# Shaping an antibody interface on Helicobacter pylori RecG

The target was a segment of the ATP-dependent DNA helicase RecG from Helicobacter pylori. Its binding site lay mostly on beta strands and neighboring loops, where charged side chains mingled with exposed leucine and aromatic residues.

Target sequence: MQETDNLLKTLNVKSLLEALLVYTPKGYKDLNLLERFEIGLSGVLEVDILEKRNYAKVLKIFAYSKRFYKNLELVFFNYSAFHHSQFKTGESLFIYGKLEQSSFNQAYIINTPKI

The binder was an antibody Fv, made of heavy and light variable domains.

Starting design: VH: QVQLVQSGAEVKKPGSSVKVSCKASGGTSSNNIFGWVRQAPGQGLEWVGSVDPLDNDANYARKFQGRVTITADKSSNIAYMELTSLRFEDTAVYYCARRRSDDEDDPNSTFTFGMDVWGQGTTVTVSS VL: QSALTQPPSASGSPGQSVTISCTGTYNDIGRLDFVSWYQQHAGKVPKLMIFEVSKRPSGVPDRFSGSKSGNTASLTVSGLQAEDEADYYCSSLASDVVTIVFGGGTKLTVL

In silico complex, binder last:
Amino acid sequence: MQETDNLLKTLNVKSLLEALLVYTPKGYKDLNLLERFEIGLSGVLEVDILEKRNYAKVLKIFAYSKRFYKNLELVFFNYSAFHHSQFKTGESLFIYGKLEQSSFNQAYIINTPKI
Amino acid sequence: QVQLVQSGAEVKKPGSSVKVSCKASGGTSSNNIFGWVRQAPGQGLEWVGSVDPLDNDANYARKFQGRVTITADKSSNIAYMELTSLRFEDTAVYYCARRRSDDEDDPNSTFTFGMDVWGQGTTVTVSS
Amino acid sequence: QSALTQPPSASGSPGQSVTISCTGTYNDIGRLDFVSWYQQHAGKVPKLMIFEVSKRPSGVPDRFSGSKSGNTASLTVSGLQAEDEADYYCSSLASDVVTIVFGGGTKLTVL
Repeated sequence: MQETDNLLKTLNVKSLLEALLVYTPKGYKDLNLLERFEIGLSGVLEVDILEKRNYAKVLKIFAYSKRFYKNLELVFFNYSAFHHSQFKTGESLFIYGKLEQSSFNQAYIINTPKI
Repeated sequence: QVQLVQSGAEVKKPGSSVKVSCKASGGTSSNNIFGWVRQAPGQGLEWVGSVDPLDNDANYARKFQGRVTITADKSSNIAYMELTSLRFEDTAVYYCARRRSDDEDDPNSTFTFGMDVWGQGTTVTVSS
Repeated sequence: QSALTQPPSASGSPGQSVTISCTGTYNDIGRLDFVSWYQQHAGKVPKLMIFEVSKRPSGVPDRFSGSKSGNTASLTVSGLQAEDEADYYCSSLASDVVTIVFGGGTKLTVL
């Protein structure tokens, strides 16, 4: 219990699951990081939350990848209050999803990313 | 088109508090961040802070930390900025401002990541 | 003092081009690409002219352009007109993605 908390603090991460996504533990071959910023690839990336927009049937999260120097839109259909609580402006978090590009406004998007 | 209308001018004594309001109209289906920017007489623009109306999460410039509270009432589309322990140097015009989409109801419209909509400003004068 | 440094004044004749600089630290302006420029005529509210370094809002003429290299952003006003006489402020989103910083402003005079 205290050893786990000390390890998380040393690695500068908030949870054991986050540590597994950021640092590859022994016995695992892939962290599944997004290797390149290329349409169609899936993987894990860290984003900063810039702004949240609540439309009638869509929650859109405007995010920024410091690693790739890219704006991203995280798009949730049929969202709930739980999704609102997961994203706080000014915070960084890791997400997993497939990089796509909107045909409407050419934005880079990740539809329904996992946290 | 979104409009921001602010409360009227205030004259305050040093050590008191002021609360300025900013009402958004003409785009009520969206929940854009409200920003507060001030301008002292003959001086430049200075960011005070911002609030996300979806969860009332606010961020403040370091110089105002501890003296400013920025909130929003999502149901009425009103944001508030309260500044306490007023000093003579707090005399300024206080603006609210927002980012906007080209179409506030269309998630596919272009979003302007910059303060594109400004209130008329509220003059706060601190004098004894 | 302002986090971003601008020249206090700039001038040009009608039809000329003028460039206004805006310089700060890496964390204040260099790290991200969220630089804005605001025009303010005397007694009026600020108007957004450029966002995200080089993008123009609808209704802003294309003679206003923006760029950034390293820690210095620039606003260029080409084909200078009398109504361009105003104060111009740069602004940036800092690397913490929540803090907004402003320049001290540049008074542009059309001769």

All structures and binding outcomes described here were predicted from modeled complexes, and none was measured. Antibody residues carry the prefix H: or L: for the heavy or light chain, while target residues have no prefix. Numbering runs sequentially along each chain rather than following an antibody scheme. Each mutant was made from and compared with the baseline, the best design up to that point.

## CDR-H3 and the surface around Leu50

The first mutant combined H:p.Pro107Val, L:p.Phe34Val and L:p.Val97Trp, and the bottom line was poorer predicted binding. H:Val107 preserved the proline's contacts with Tyr55, Val58 and Lys60, but the small L:Val34 lost the phenylalanine's packing against Leu50, Tyr64 and Asn71. L:Trp97 stayed against Asp48 and Leu50, exchanged Gly90 for Tyr64, and hydrogen-bonded to Asp48. The antibody shifted, gaining heavy-chain contacts at Lys60 and Asn105 while losing others along Glu51 to Arg53.

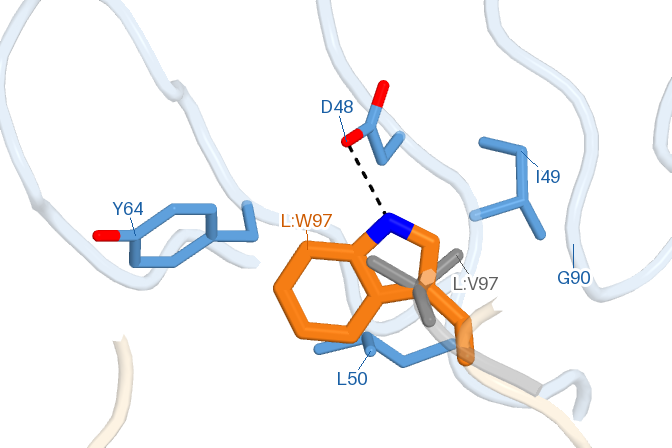
L:p.Val97Trp is shown with the old side chain in gray, the new one in orange, and target residues including Asp48, Leu50 and Tyr64 in blue. In every panel, a dashed line is a polar contact in that particular model; the description keeps to bonds found in a majority of the models.

What H:p.Asp105Val, H:p.Asn108Lys and H:p.Phe113Val together did to predicted binding was reduce it sharply. In the baseline, H:Asp105 grazed Tyr55, H:Asn108 engaged Phe104 and Asn105, and H:Phe113 rested on Leu50. The mutant could not be placed reliably on the target, and the loss could not be assigned to any one mutation.

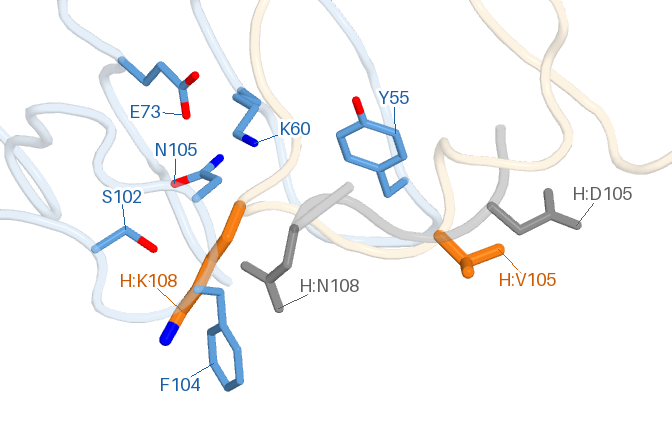
H:p.Asn108Lys and H:p.Asp105Val are shown with Tyr55, Lys60, Phe104 and Asn105.

The model estimated that L:p.Val98Tyr greatly diminished binding. The compact valine in CDR-L3 had sat against Thr89, whereas tyrosine yielded no dependable complex. A phenolic ring was probably too large for that space.

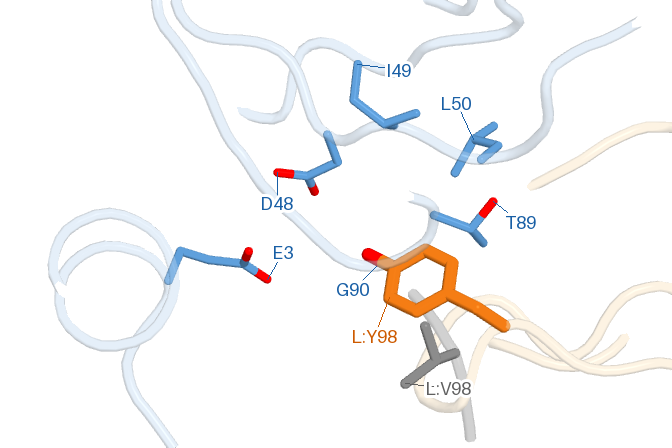
L:p.Val98Tyr is shown near Asp48, Leu50, Thr89 and Gly90.

According to the model, H:p.Phe113Leu weakened the interface. Leucine failed to maintain the ring's contact with Leu50, and both the H:Ile33 backbone hydrogen bond to Glu51 and the H:Glu104 salt bridge to Arg53 disappeared. Hydrophobic character apparently was not enough without the reach of phenylalanine.

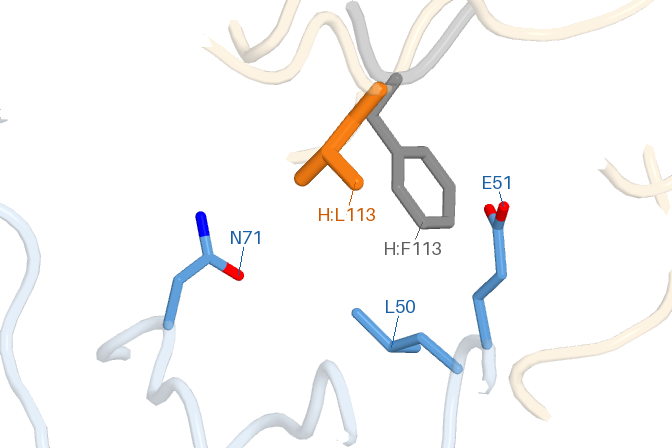
H:p.Phe113Leu is shown with Leu50, Glu51 and Asn71.

Taken as a whole, the mutant carrying H:p.Asp55Glu, H:p.Asp57Glu and L:p.Phe34Leu was expected to bind far less tightly than the baseline. The two CDR-H2 aspartates had formed salt bridges with Lys52 and Lys88, respectively, and L:Phe34 had covered Leu50, Tyr64 and Asn71. Glutamate's extra methylene may have misplaced the charges, although there was no trustworthy structure to confirm this.

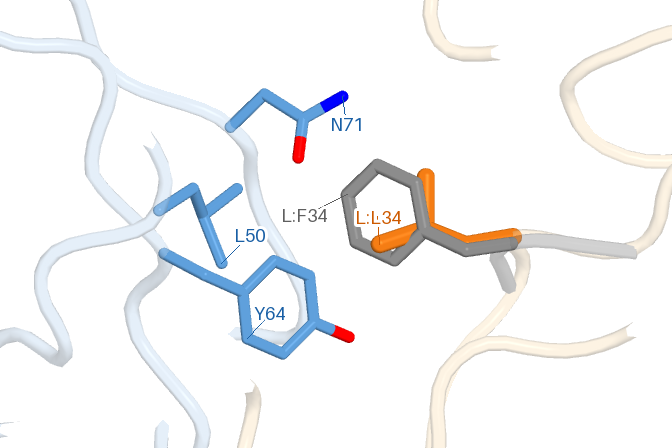
L:p.Phe34Leu is laid onto the baseline pose beside Leu50, Tyr64 and Asn71.

## The loops at Phe104 and Lys66

For H:p.Asn108Thr, the predicted result was poorer binding. Threonine still lay against Phe104, but its backbone no longer hydrogen-bonded to Asn105. H:Phe111 traded Arg53 for Leu50, and the bonds from H:Ile33 to Glu51 and H:Glu104 to Arg53 were lost. Branching close to the backbone may have altered the shape of CDR-H3.

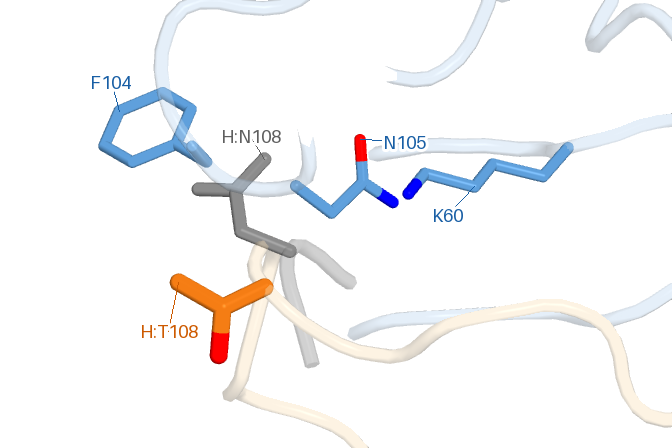
H:p.Asn108Thr is shown with Lys60, Phe104 and Asn105.

Relative to the baseline, the computed effect of L:p.Arg31Tyr was a steep reduction in binding. Arginine had lain along Lys66 and hydrogen-bonded to both that residue's backbone and Tyr69. No convincing complex emerged with tyrosine, whose rigid ring presumably could not replace a flexible side chain with several hydrogen-bond donors.

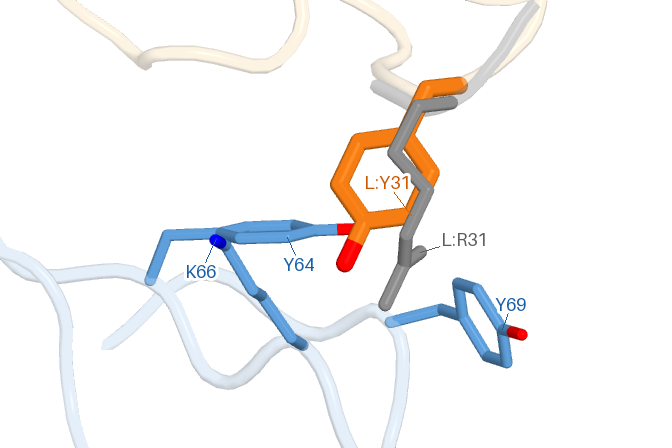
L:p.Arg31Tyr is shown with Tyr64, Lys66 and Tyr69.

## The strands bearing Glu51 and Asn71

The combination of H:p.Arg99Gly, H:p.Ser101Glu and H:p.Phe111Leu was estimated to diminish binding severely. H:Arg99 had paired with Glu51, H:Ser101 had hydrogen-bonded to Arg53 and Tyr55, and H:Phe111 had spanned Glu51, Arg53 and Phe62. With all three changed and the mutant's placement uncertain, their contributions could not be separated.

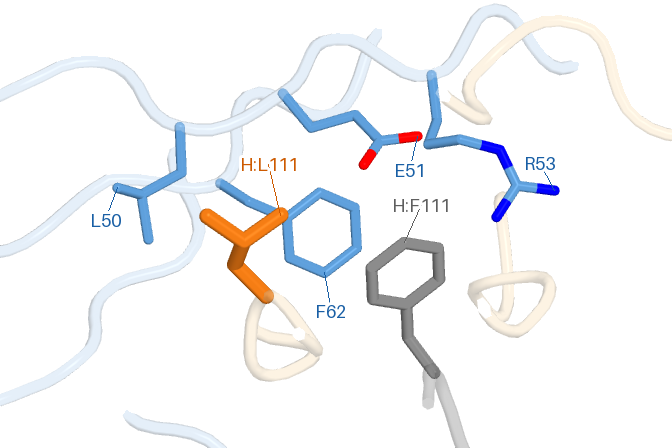
H:p.Phe111Leu is laid onto the baseline pose beside Leu50, Glu51, Arg53 and Phe62.

The model indicated that H:p.Ile33Arg, H:p.Asp57Glu and L:p.Phe34Leu together strengthened the interface, and this mutant became the baseline. H:Arg33 kept isoleucine's packing and backbone hydrogen bond with Glu51. Its positive charge may have suited that acidic neighbor, although no salt bridge appeared. H:Glu57 lost the salt bridge to Lys88, and L:Leu34 retained only Tyr64, but the adjacent L:Asp33 gained a backbone hydrogen bond to Tyr64 and packing against Tyr69.

Two of these mutations had fared badly alongside H:p.Asp55Glu. The contrast suggested that H:Glu55 had been harmful, that H:Arg33 was helpful, or both.

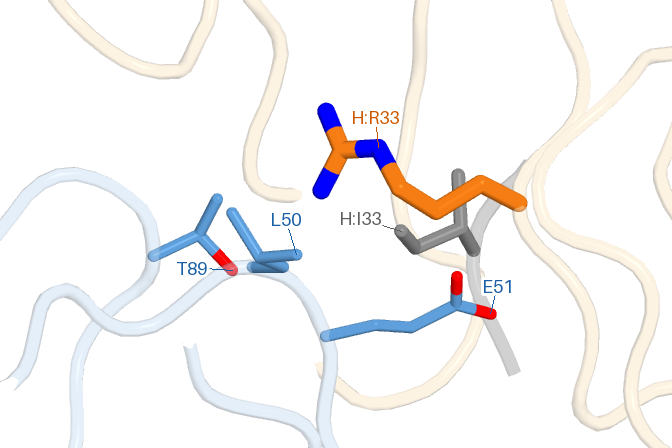
H:p.Ile33Arg is shown with Leu50, Glu51 and Thr89.

Taken alone, L:p.Glu52Tyr was expected to make the new baseline bind much less tightly. A hydrogen bond to Asn71 gave way to simple packing. L:Val98 moved from Thr89 to Gly90, H:Ser101 lost its bond to Arg53, and L:Asp33 left Tyr69. The amide of Asn71 seemed better served by a carboxylate than by a bulky ring.

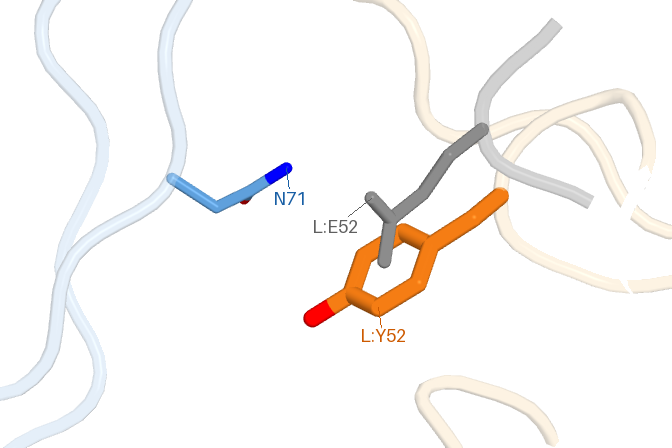
L:p.Glu52Tyr is shown beside Asn71.

## Backbone contacts at Asn105 and Tyr64

The verdict on H:p.Arg33Ile, H:p.Asn108Asp and H:p.Thr112Gly was far poorer predicted binding. H:Arg33 had contacted Glu51 and H:Asn108 had met Phe104 and Asn105, while H:Thr112 had no consistent partner. The modeling settled on no clear arrangement. Removing arginine, adding a negative charge or loosening CDR-H3 with glycine could each have contributed.

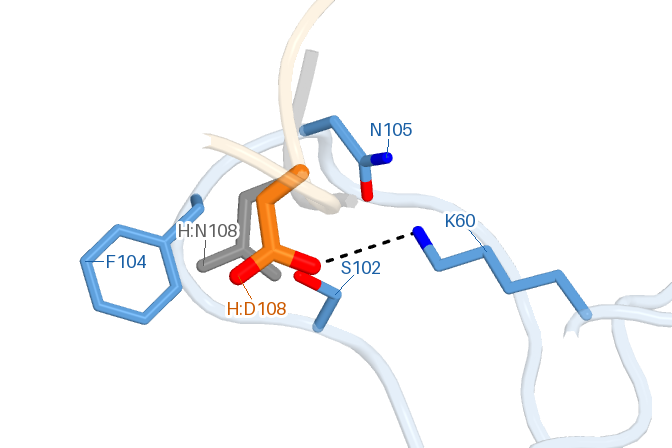
H:p.Asn108Asp is shown with Lys60, Ser102, Phe104 and Asn105.

What H:p.Asp106Glu, H:p.Thr110Asp and L:p.Asp33Met did in the model was reduce binding substantially. The two heavy-chain positions only brushed Tyr55 and Asn105, respectively, both before and after, yet H:Asn108 and H:Ser109 lost their backbone hydrogen bonds to Asn105. L:Met33 packed against Tyr64 without aspartate's backbone bond, and packing on Tyr69 passed to L:Arg31. H:Asn32 also ceased to lie against Arg53. The lost backbone bonds offered a plausible explanation, without singling out a mutation.

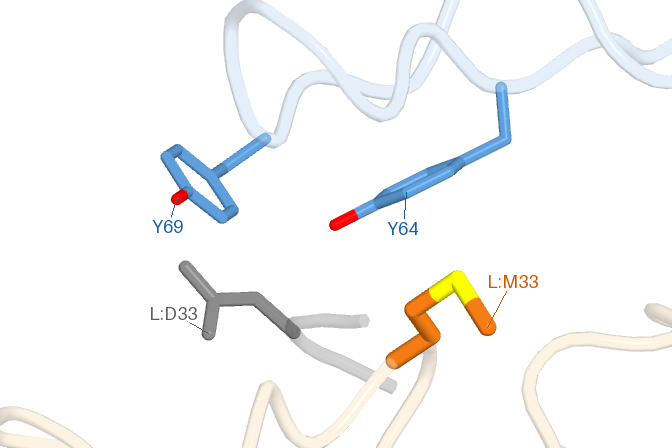
L:p.Asp33Met is shown with Tyr64 and Tyr69.

By the model's estimate, H:p.Asn108His greatly diminished binding. Asparagine had fitted against Phe104 with its backbone bonded to Asn105, whereas histidine gave no reliable binding geometry. Since the smaller threonine had also been unfavorable, this position seemed to depend on asparagine's particular shape and polarity.

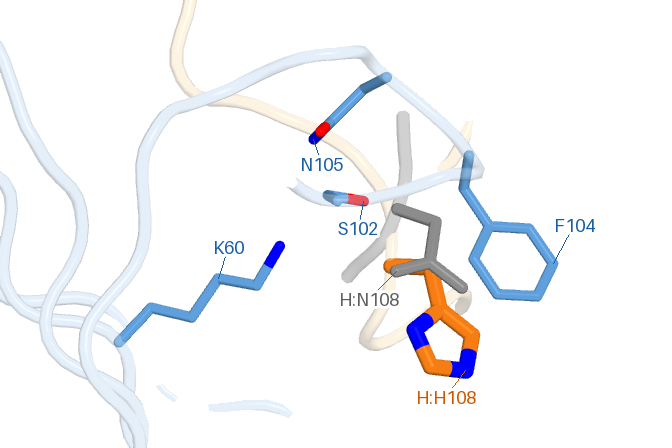
H:p.Asn108His is shown with Lys60, Ser102, Phe104 and Asn105.

## The heavy-chain contacts around Asn54 and Lys88

The model indicated that H:p.Asn31His weakened the interface severely. Histidine kept the hydrogen bond to the Asn54 backbone but packed against Asn54 instead of Arg53. Packing of H:Arg33 on Glu51 and of L:Asp33 on Tyr69 was also lost. These modest changes did not fully explain so large a decline.

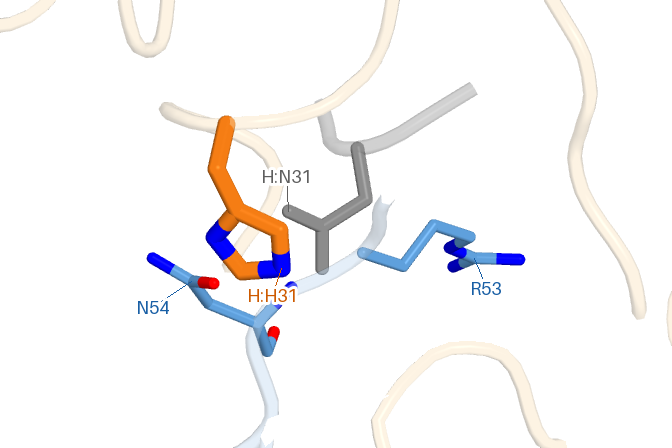
H:p.Asn31His is shown with Arg53 and Asn54.

On its own, the reversion H:p.Glu57Asp was predicted to give tighter binding, and it was carried into the baseline. Glutamate had only skimmed Lys88 and Thr89, whereas aspartate recovered both packing and a salt bridge with Lys88. The shorter side chain apparently held the charge at a better distance. An unfavorable mutation had thus been carried along within a favorable combination.

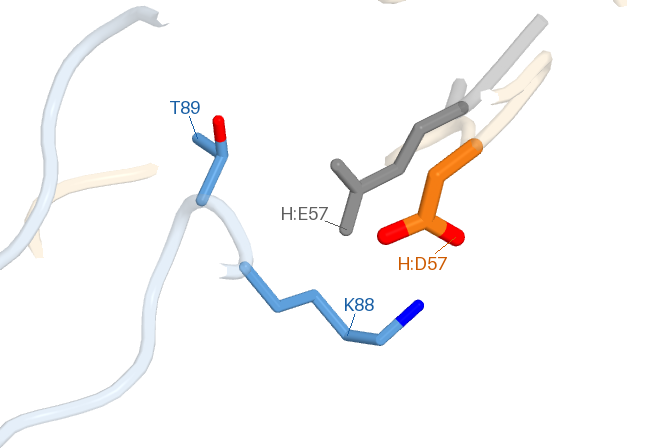
H:p.Glu57Asp is shown with Lys88 and Thr89.

For H:p.Asp52Tyr, H:p.Ser109Leu and L:p.Ser95Asp, the net result was much poorer predicted binding. H:Asp52 had lightly touched Lys52 and Thr89, while the backbones of H:Ser109 and L:Ser95 had bonded to Asn105 and Lys66, respectively. Larger side chains may have crowded these positions, but the mutant's structure was too uncertain to tell.

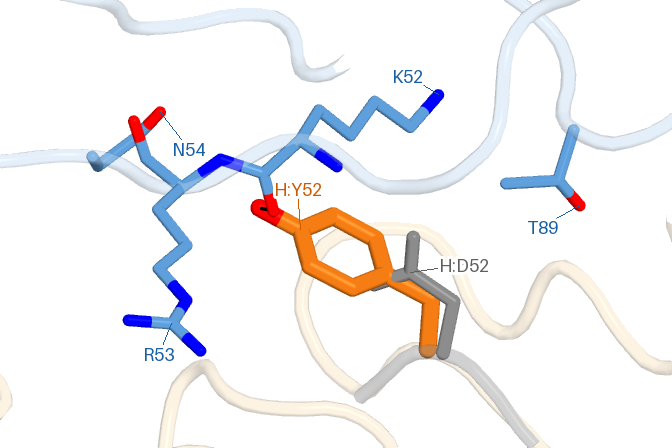
H:p.Asp52Tyr is shown with Lys52, Arg53, Asn54 and Thr89.

The joint effect of H:p.Leu54Asn, H:p.Asp57Gln and H:p.Pro107Met was a large reduction in computed binding. The mutations removed a hydrophobic side chain from Lys52 and Asn54, neutralized the partner of Lys88, and replaced the rigid proline beside Tyr55, Val58 and Lys60. No well-defined complex resulted, and any of these changes could have been responsible.

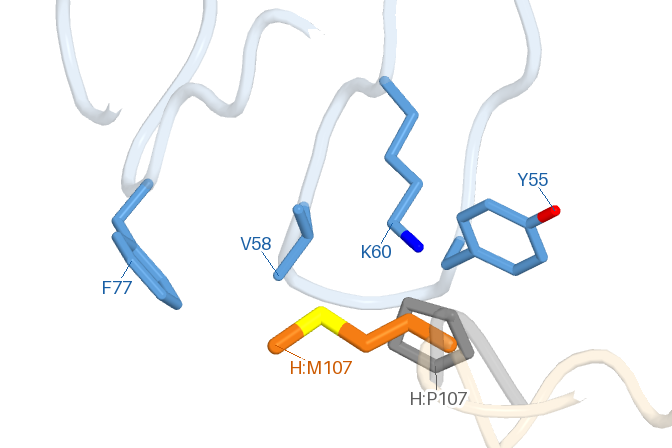
H:p.Pro107Met is shown with Tyr55, Val58, Lys60 and Phe77.

## The interface as a whole

The best design differed from the start only by H:p.Ile33Arg and L:p.Phe34Leu, yet its predicted binding was far better and its interface was modeled with confidence. Neither mutation was examined alone, so the credit belonged to the pair.

Final design: VH: QVQLVQSGAEVKKPGSSVKVSCKASGGTSSNNRFGWVRQAPGQGLEWVGSVDPLDNDANYARKFQGRVTITADKSSNIAYMELTSLRFEDTAVYYCARRRSDDEDDPNSTFTFGMDVWGQGTTVTVSS VL: QSALTQPPSASGSPGQSVTISCTGTYNDIGRLDLVSWYQQHAGKVPKLMIFEVSKRPSGVPDRFSGSKSGNTASLTVSGLQAEDEADYYCSSLASDVVTIVFGGGTKLTVL

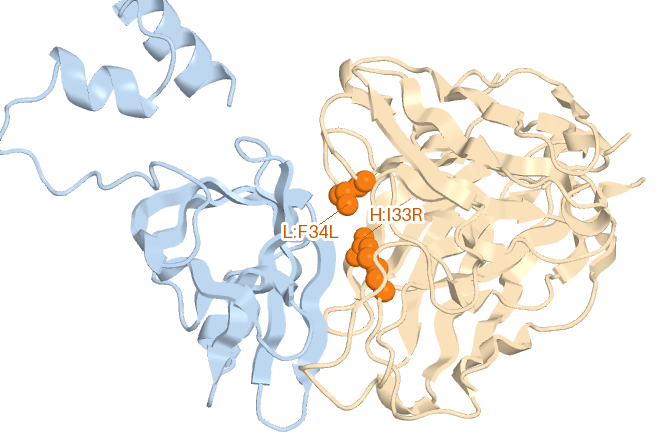
The final complex is shown with the target in pale blue, the binder in pale orange, and the side chains introduced by H:p.Ile33Arg and L:p.Phe34Leu as orange spheres.

The predictions favored a binder that met this target's charges with well-placed opposite ones: H:Asp55 at Lys52, H:Asp57 at Lys88, H:Glu104 at Arg53 and H:Arg99 at Glu51. They also favored H:Arg33, lying against Glu51 and Thr89, in combination with L:Leu34 against Tyr64. Nonpolar packing came from the aromatic H:Phe113 on Leu50 and the compact L:Val98 on Thr89, supported by H:Phe111 and H:Pro107, whose individual importance remained untested. The preferred polar partners were H:Asn31 at Asn54, H:Asn108 at Phe104 and Asn105, L:Arg31 at Lys66 and Tyr69, and L:Glu52 at Asn71.

The predictions argued against putting aromatic rings at those polar positions or in place of L:Val98, shrinking H:Phe113, lengthening H:Asp57, or disturbing the backbone hydrogen bonds to Asn105 and Tyr64. Even substitutions that preserved charge or hydrophobicity could cost predicted binding when they changed a side chain's reach.